# A minibinder against a VOC family protein

The target was a VOC family protein from Actinomycetes, possibly a single domain of a larger chain.

Target sequence: MRAQIDHVILAGPDLTELEQYAEAHLGVRARPGGSHPGMGTRNSLIGLGGQCYLELIAPDPDQPAPAAGRPFGVDGLTGPTVTGWALRVQGIADWVAAARERGTDPGDPRPMSRTRPDGTELAWQLTPPDTALDGAVPFLIDWGDSPHPSEGLEVVKLVSFRARHPEAASLSSALEALQAPRGPIQVRVGEPPRLSVVIATPDEEVTLS

The site lay mainly on β-strands near the C-terminus and combined a group of arginines with a pair of glutamates and several uncharged residues. The binder was a helical protein of 65 residues.

Starting sequence: MTKEEKIKKLIKHFEEKGSEKQYKKNPEKQLKNFLWEYGEAIGEDPSDKEGKEILKEVIKRLKNR

Backbone model:
Amino acid sequence: MRAQIDHVILAGPDLTELEQYAEAHLGVRARPGGSHPGMGTRNSLIGLGGQCYLELIAPDPDQPAPAAGRPFGVDGLTGPTVTGWALRVQGIADWVAAARERGTDPGDPRPMSRTRPDGTELAWQLTPPDTALDGAVPFLIDWGDSPHPSEGLEVVKLVSFRARHPEAASLSSALEALQAPRGPIQVRVGEPPRLSVVIATPDEEVTLS
Amino acid sequence: MTKEEKIKKLIKHFEEKGSEKQYKKNPEKQLKNFLWEYGEAIGEDPSDKEGKEILKEVIKRLKNR
Repeated sequence: MRAQIDHVILAGPDLTELEQYAEAHLGVRARPGGSHPGMGTRNSLIGLGGQCYLELIAPDPDQPAPAAGRPFGVDGLTGPTVTGWALRVQGIADWVAAARERGTDPGDPRPMSRTRPDGTELAWQLTPPDTALDGAVPFLIDWGDSPHPSEGLEVVKLVSFRARHPEAASLSSALEALQAPRGPIQVRVGEPPRLSVVIATPDEEVTLS
Repeated sequence: MTKEEKIKKLIKHFEEKGSEKQYKKNPEKQLKNFLWEYGEAIGEDPSDKEGKEILKEVIKRLKNR
């Protein structure tokens, strides 16, 4: 069975500006997600249908900057940018072992958790999210028994994830090793590297990158 | 390839895909998709500045049809 796209990361320097940007382009409201203690970030979420979401992520002003920097290159951004994405799996240890046998090492899974604004706990495991090929390789995430973050979100529809990269052949090999879904992913050789997501609203298709 | 040849090839590409209406409706929102489609149609990747300039000319010609 192939993995499914879990979420796409739209990062930027300010969460309120990210929310305004995404809401203006997509015609739906983002919902507050939470903070990431120790990582220096916080997020808001927009549903993309089918247990998939757009994560708006920015520095959390209530946390000090971590010594190692914030994830997804957020500290270097001047505006909204697609910086990474994740595949949802069940049994993440087995998926990592299989990917390694096929020649791609997504790294060791580690546990994470956060508390939603309504007091519920989300717990998951993920492989290291700062991935190869400038974030074009997805990381793996396993939600276990936790409710999926997309539940109750206002939704638009994921059409495709697009990656332009000079190492497009290596990216395609990594996607096969990870058993990424074939239909929603487009890969093309090109430079500079650029990730984008195509989203259908009731009125139009929108591309964010 | 000259700028004129690129513009003609891009217009043909959009007509074949049936996408020209969306470019006329919201051209500024279409830049990111245009840059992707430019690469598909032309086989080269423009700078964002060059792509924006060519998109403006493509839109102008689509509106004059």

All structures and binding effects described here were computed rather than measured and, however plausible, remain predictions.

In the starting model, binder Trp36 rested against target Arg162, Ala163, Arg164, Gln186 and Arg188. The binder's Asn33 and Glu37 engaged target Arg162, its Glu40 paired with Arg188, its Asp45 with Arg164 and Arg188, and its Asp48 with Arg194. Binder Asn26 and Lys29 met target Glu204, while Lys32 lay against target Thr207. Each design was compared with the reference, the best design up to that point.

## Leucine 35 to lysine and tryptophan 36 to lysine

The variant with lysine at both positions was predicted to lose affinity for the target. Leu35 had only grazed target Arg194, but Trp36 had covered a broad patch that included Arg162, Arg164 and Arg188. The variant could not be placed reliably. Exchanging an aromatic ring for positive charge among arginines was a likely cause, although the substitutions were not tested separately. Neither was kept.

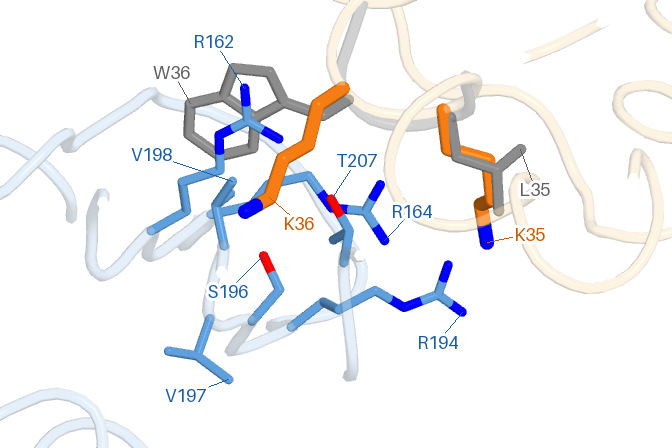
Lysines 35 and 36 are overlaid on the reference pose near target Arg162, Arg164 and Arg194, with old side chains gray, new ones orange and target residues blue. Only one of the repeated predictions is pictured each time, with dashes for its possible hydrogen bonds; a bond that most other predictions lack is treated as absent in the text.

## Glycine 39 to valine and aspartate 48 to glutamate

Binding was modelled for valine 39 with glutamate 48, and the pair hurt it. Gly39, in helix 3, had lain just within reach of target Arg188, and Asp48, in helix 4, had formed a salt bridge with target Arg194. No dependable complex emerged. Valine may have crowded the arginine, or the longer glutamate may have misplaced its charge. The starting design remained the reference.

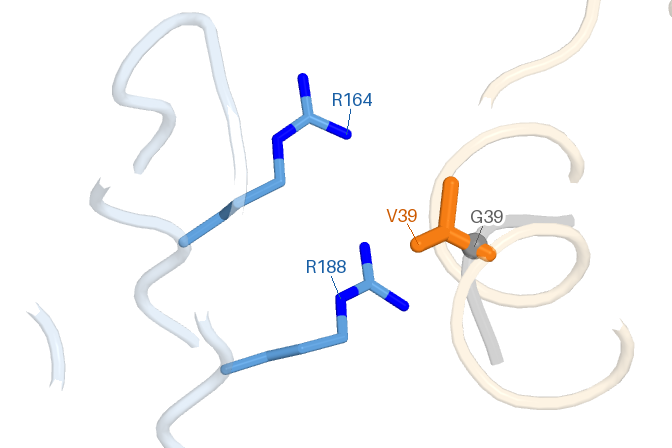
Glycine 39 to valine is shown with target Arg164 and Arg188.

## Glutamine 22 to lysine

With glutamine 22 changed to lysine, the reference was predicted to be outperformed as a binder. The glutamine, in helix 2, had made no lasting target contact, whereas lysine brushed target Glu205, and binder Gln30 gained a hydrogen bond to that residue's backbone. A positive charge plausibly suited this acidic part of the site. Lys22 was carried forward.

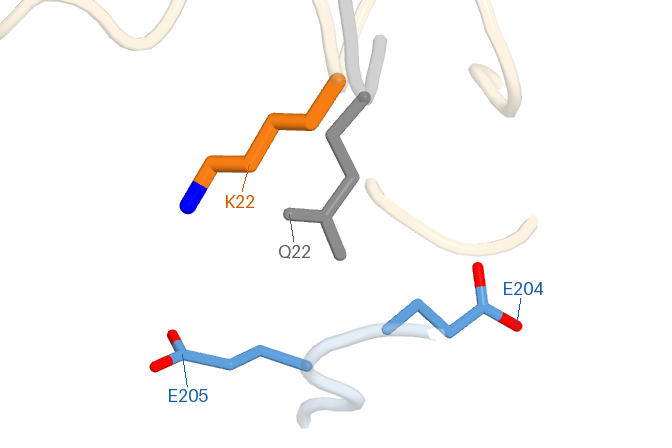
Glutamine 22 to lysine is shown with target Glu204 and Glu205.

## Glutamate 40 to isoleucine and aspartate 48 to glutamate

With isoleucine 40 and glutamate 48, predicted binding went down sharply. Glu40, in helix 3, had leaned on target Arg188, and Asp48 had paired with target Arg194. The new complex was too uncertain to interpret. Removing an acid beside one arginine or lengthening the acid beside another could have been responsible, and both substitutions were dropped.

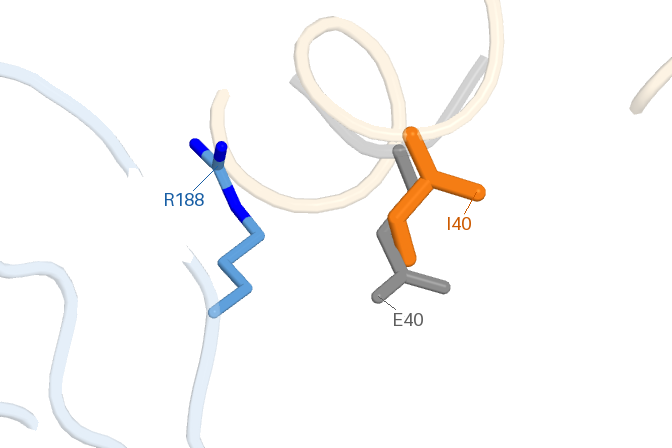
Glutamate 40 to isoleucine is shown with target Arg188.

## Glycine 39 to arginine and glutamate 40 to lysine

For arginine 39 with lysine 40, the direction of computed binding was steeply downward. Both original residues had adjoined target Arg188, so the substitutions probably set positive charges against a positive surface, although no trustworthy pose confirmed this. The reference stood.

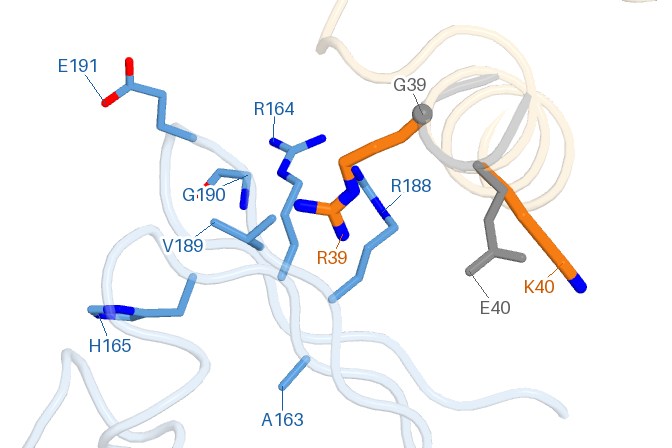
Arginine 39 and lysine 40 are overlaid on the reference pose near target Arg164, Arg188 and Glu191.

## Lysine 32 to valine

Lysine 32 to valine left predicted binding far below that of the reference. The lysine, in helix 3, had packed against target Thr207 while sitting close to the like charge of target Arg194. Removing that charge might have seemed helpful, but the variant had no reliable placement, and the contacts did not explain the loss. It was set aside.

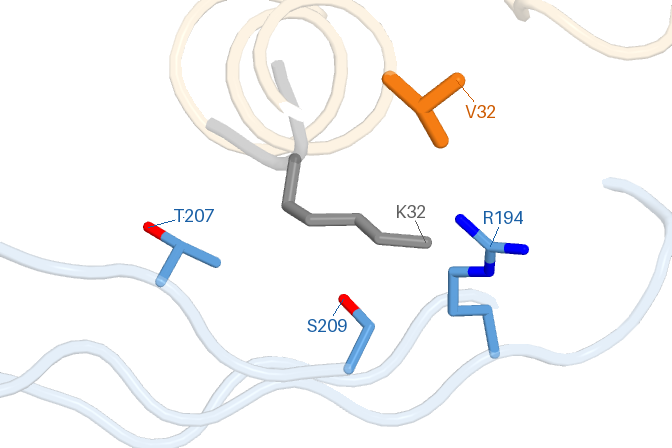
Lysine 32 to valine is shown with target Arg194, Thr207 and Ser209.

## Aspartate 45 to serine and aspartate 48 to glutamate

The variant bearing serine 45 and glutamate 48 was expected to lose a great deal of affinity. From a binder loop, Asp45 had formed salt bridges with target Arg164 and Arg188, which neutral serine could not reproduce. The model gave no clear arrangement, however, and disturbing the pairing of Asp48 with target Arg194 may also have contributed. Neither substitution was retained.

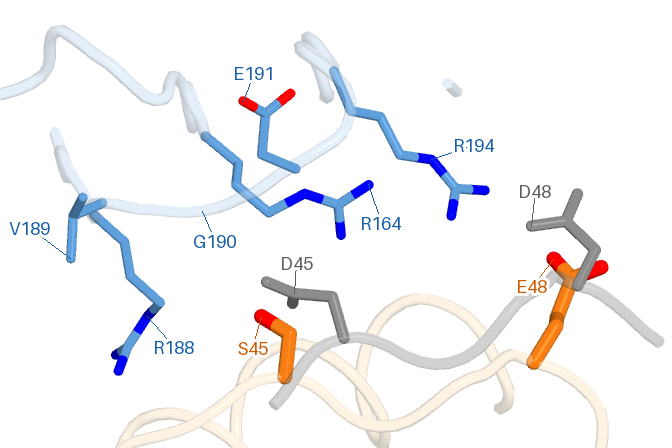
Aspartate 45 to serine and aspartate 48 to glutamate are shown with target Arg164, Arg188 and Arg194.

## Lysine 32 to valine and lysine 52 to glutamate

Valine 32 was evaluated together with glutamate 52, and the combination helped predicted binding. Val32 packed against target Thr207 and Ser209, without lysine's charge near Arg194. Binder Lys22 gained a salt bridge with target Glu205, and Trp36 reached target Val187. Meanwhile, binder Glu37 lost its bridge to Arg162, and Glu40 its packing against Arg188.

Position 52, in helix 4, had no persistent target contact before or after, yet its substitution was all that separated this design from valine 32 alone. It may have acted through the binder's fold or by making the overall charge more agreeable to the arginines. Both substitutions entered the reference.

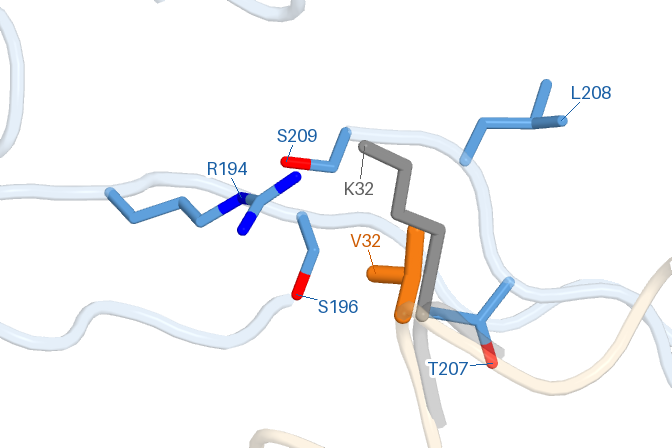
Lysine 32 to valine is shown with target Arg194, Thr207, Leu208 and Ser209.

## Valine 32 to arginine and glycine 39 to aspartate

Against a variant with arginine 32 and aspartate 39, the reference was predicted to be much the better binder. Val32 had rested on target Thr207 and Ser209, and Gly39 had skimmed target Arg188. No credible pose was found. Arginine may have restored repulsion near target Arg194, or position 39 may have lacked room for a side chain. Both substitutions were discarded.

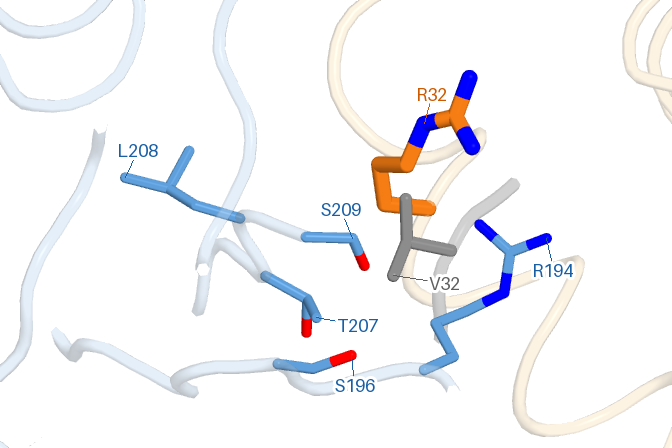
Valine 32 to arginine is shown with target Arg194, Thr207 and Ser209.

## Glutamate 40 to lysine and aspartate 48 to asparagine

With lysine 40 and asparagine 48, modelled binding fell. Position 40 stayed in marginal contact with target Arg188, now with a like charge, and the salt bridge from position 48 to target Arg194 became a hydrogen bond. Either change could have weakened electrostatic attraction, and the reference was unchanged.

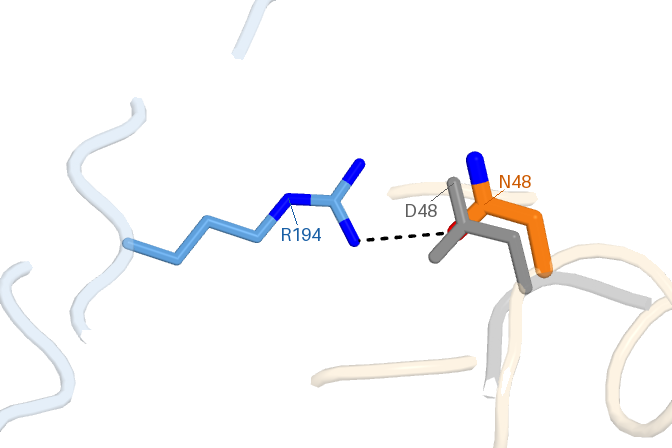
Aspartate 48 to asparagine is shown with target Arg194.

## Asparagine 33 to histidine

For asparagine 33 to histidine, the predicted trend in binding was strongly downward. Asn33, in helix 3, had hydrogen-bonded to target Arg162. The variant's position was unresolved, but the bulkier ring perhaps could not match the geometry of the small amide. Asn33 stayed.

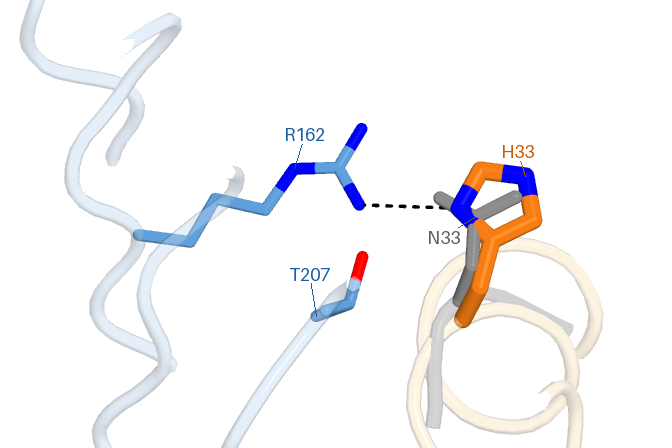
Asparagine 33 to histidine is shown with target Arg162 and Thr207.

## Lysine 29 to tyrosine

Lysine 29 to tyrosine put computed binding far beneath that of the reference. Lys29, in helix 3, had made a salt bridge with target Glu204. Tyrosine offered bulk without the complementary charge, which may explain why no convincing complex appeared. The lysine was kept.

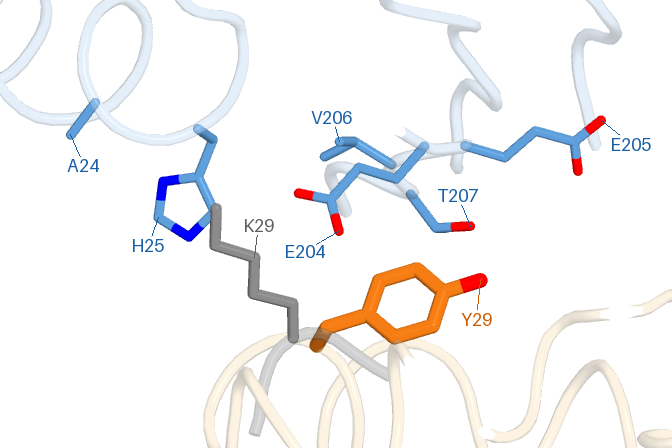
Lysine 29 to tyrosine is shown with target Glu204, Glu205 and Val206.

## Phenylalanine 14 to isoleucine and valine 32 to leucine

The variant with isoleucine 14 and leucine 32 was predicted to gain affinity. Leucine preserved valine's contacts with target Thr207 and Ser209 and also reached Leu208. Position 14, in helix 1, made no stable target contact with either side chain. Fuller packing was a reasonable explanation, though an effect of Ile14 on the fold could not be excluded. Both were carried forward.

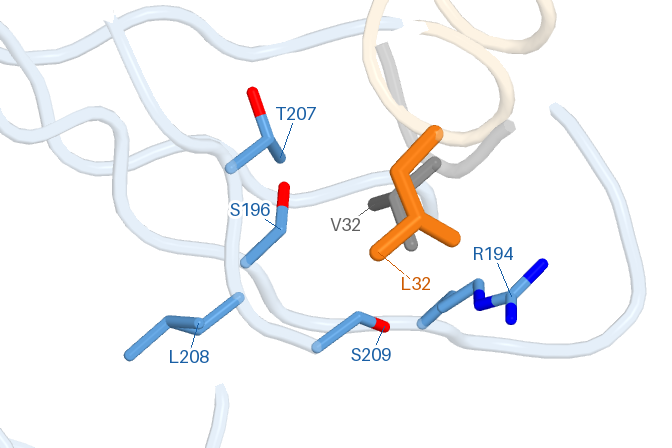
Valine 32 to leucine is shown with target Thr207, Leu208 and Ser209.

## Aspartate 45 to arginine

Binding was computed for aspartate 45 to arginine, which hurt it severely. In the reference, Asp45 bridged target Arg164 and Arg188 and hydrogen-bonded to the backbone of target Glu191. The variant had no well-defined pose, and the reversed charge presumably replaced attraction with repulsion. It was not adopted.

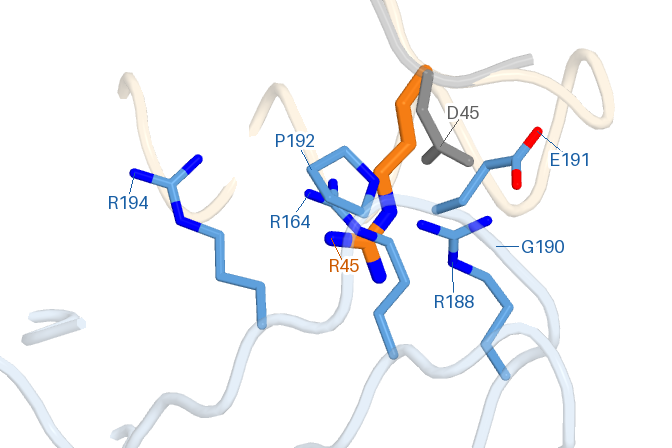
Aspartate 45 to arginine is overlaid on the reference pose near target Arg164, Arg188 and Glu191.

## Aspartate 45 to tyrosine

When aspartate 45 became tyrosine, the reference remained by far the better predicted binder. Placement was again uncertain. Since a neutral residue also fared poorly, losing the compact carboxylate between target Arg164 and Arg188 probably mattered in itself, and added bulk may have worsened both cases. Asp45 was retained.

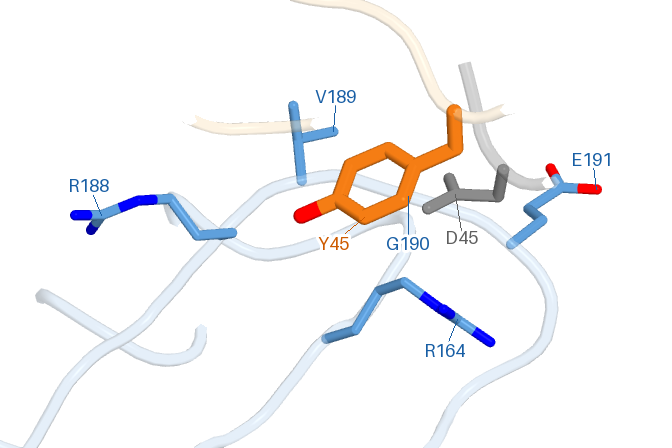
Aspartate 45 to tyrosine is shown with target Arg164, Arg188 and Glu191.

## Lysine 24 to leucine

With lysine 24 changed to leucine, predicted binding went up. Neither side chain at this helix 2 position held a contact with the target, so the interface offered no explanation. Leucine may have stabilized the binder or helped by removing a positive charge. This design became the reference.

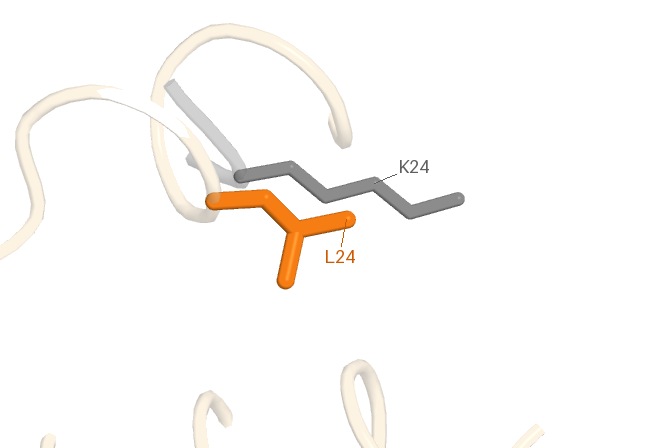
Lysine 24 to leucine is shown, with no target residue near enough to be drawn.

## The combined substitutions

The best design overall carried phenylalanine 14 to isoleucine, glutamine 22 to lysine, lysine 24 to leucine, lysine 32 to leucine and lysine 52 to glutamate. It was predicted to bind far better than the starting design, and its interface was modelled with confidence.

Final sequence: MTKEEKIKKLIKHIEEKGSEKKYLKNPEKQLLNFLWEYGEAIGEDPSDKEGEEILKEVIKRLKNR

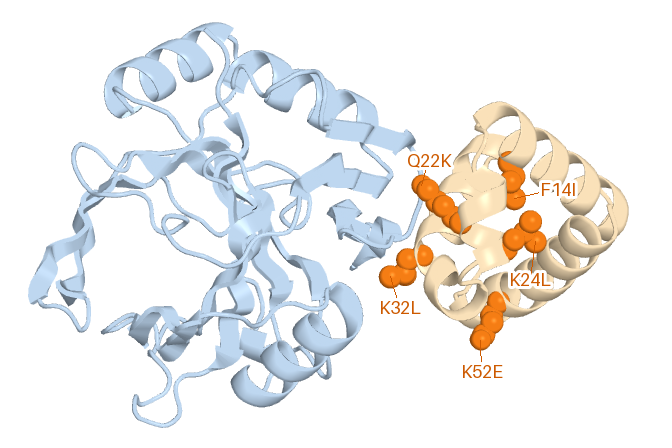
The whole final complex is shown with the target pale blue, the binder pale orange and side chains that differ from the start as orange spheres.

## What the target favored

The predictions favored a binder that matched the site's charges around a broad aromatic contact. Binder Trp36 covered the strand surface around target Arg162, Arg164 and Arg188, and the small amide of Asn33 bonded to Arg162. Short acids suited binder positions 45 and 48, facing Arg164 and Arg188 in the first case and Arg194 in the second, although Asp48 was never varied alone. At the acidic patch, binder Lys22 paired with target Glu205, while Asn26 and Lys29 held Glu204.

Leucine at binder position 32 was favored along target Thr207 to Ser209, in the company of Ile14 and Glu52. Context mattered there, since valine was favored only alongside Glu52, and the gain from Leu24 likewise came from outside the interface. The predictions disfavored replacing Lys29, Asn33 or Asp45, as well as the paired substitutions that removed Trp36, gave position 39 a side chain or brought positive charge toward the target's arginines.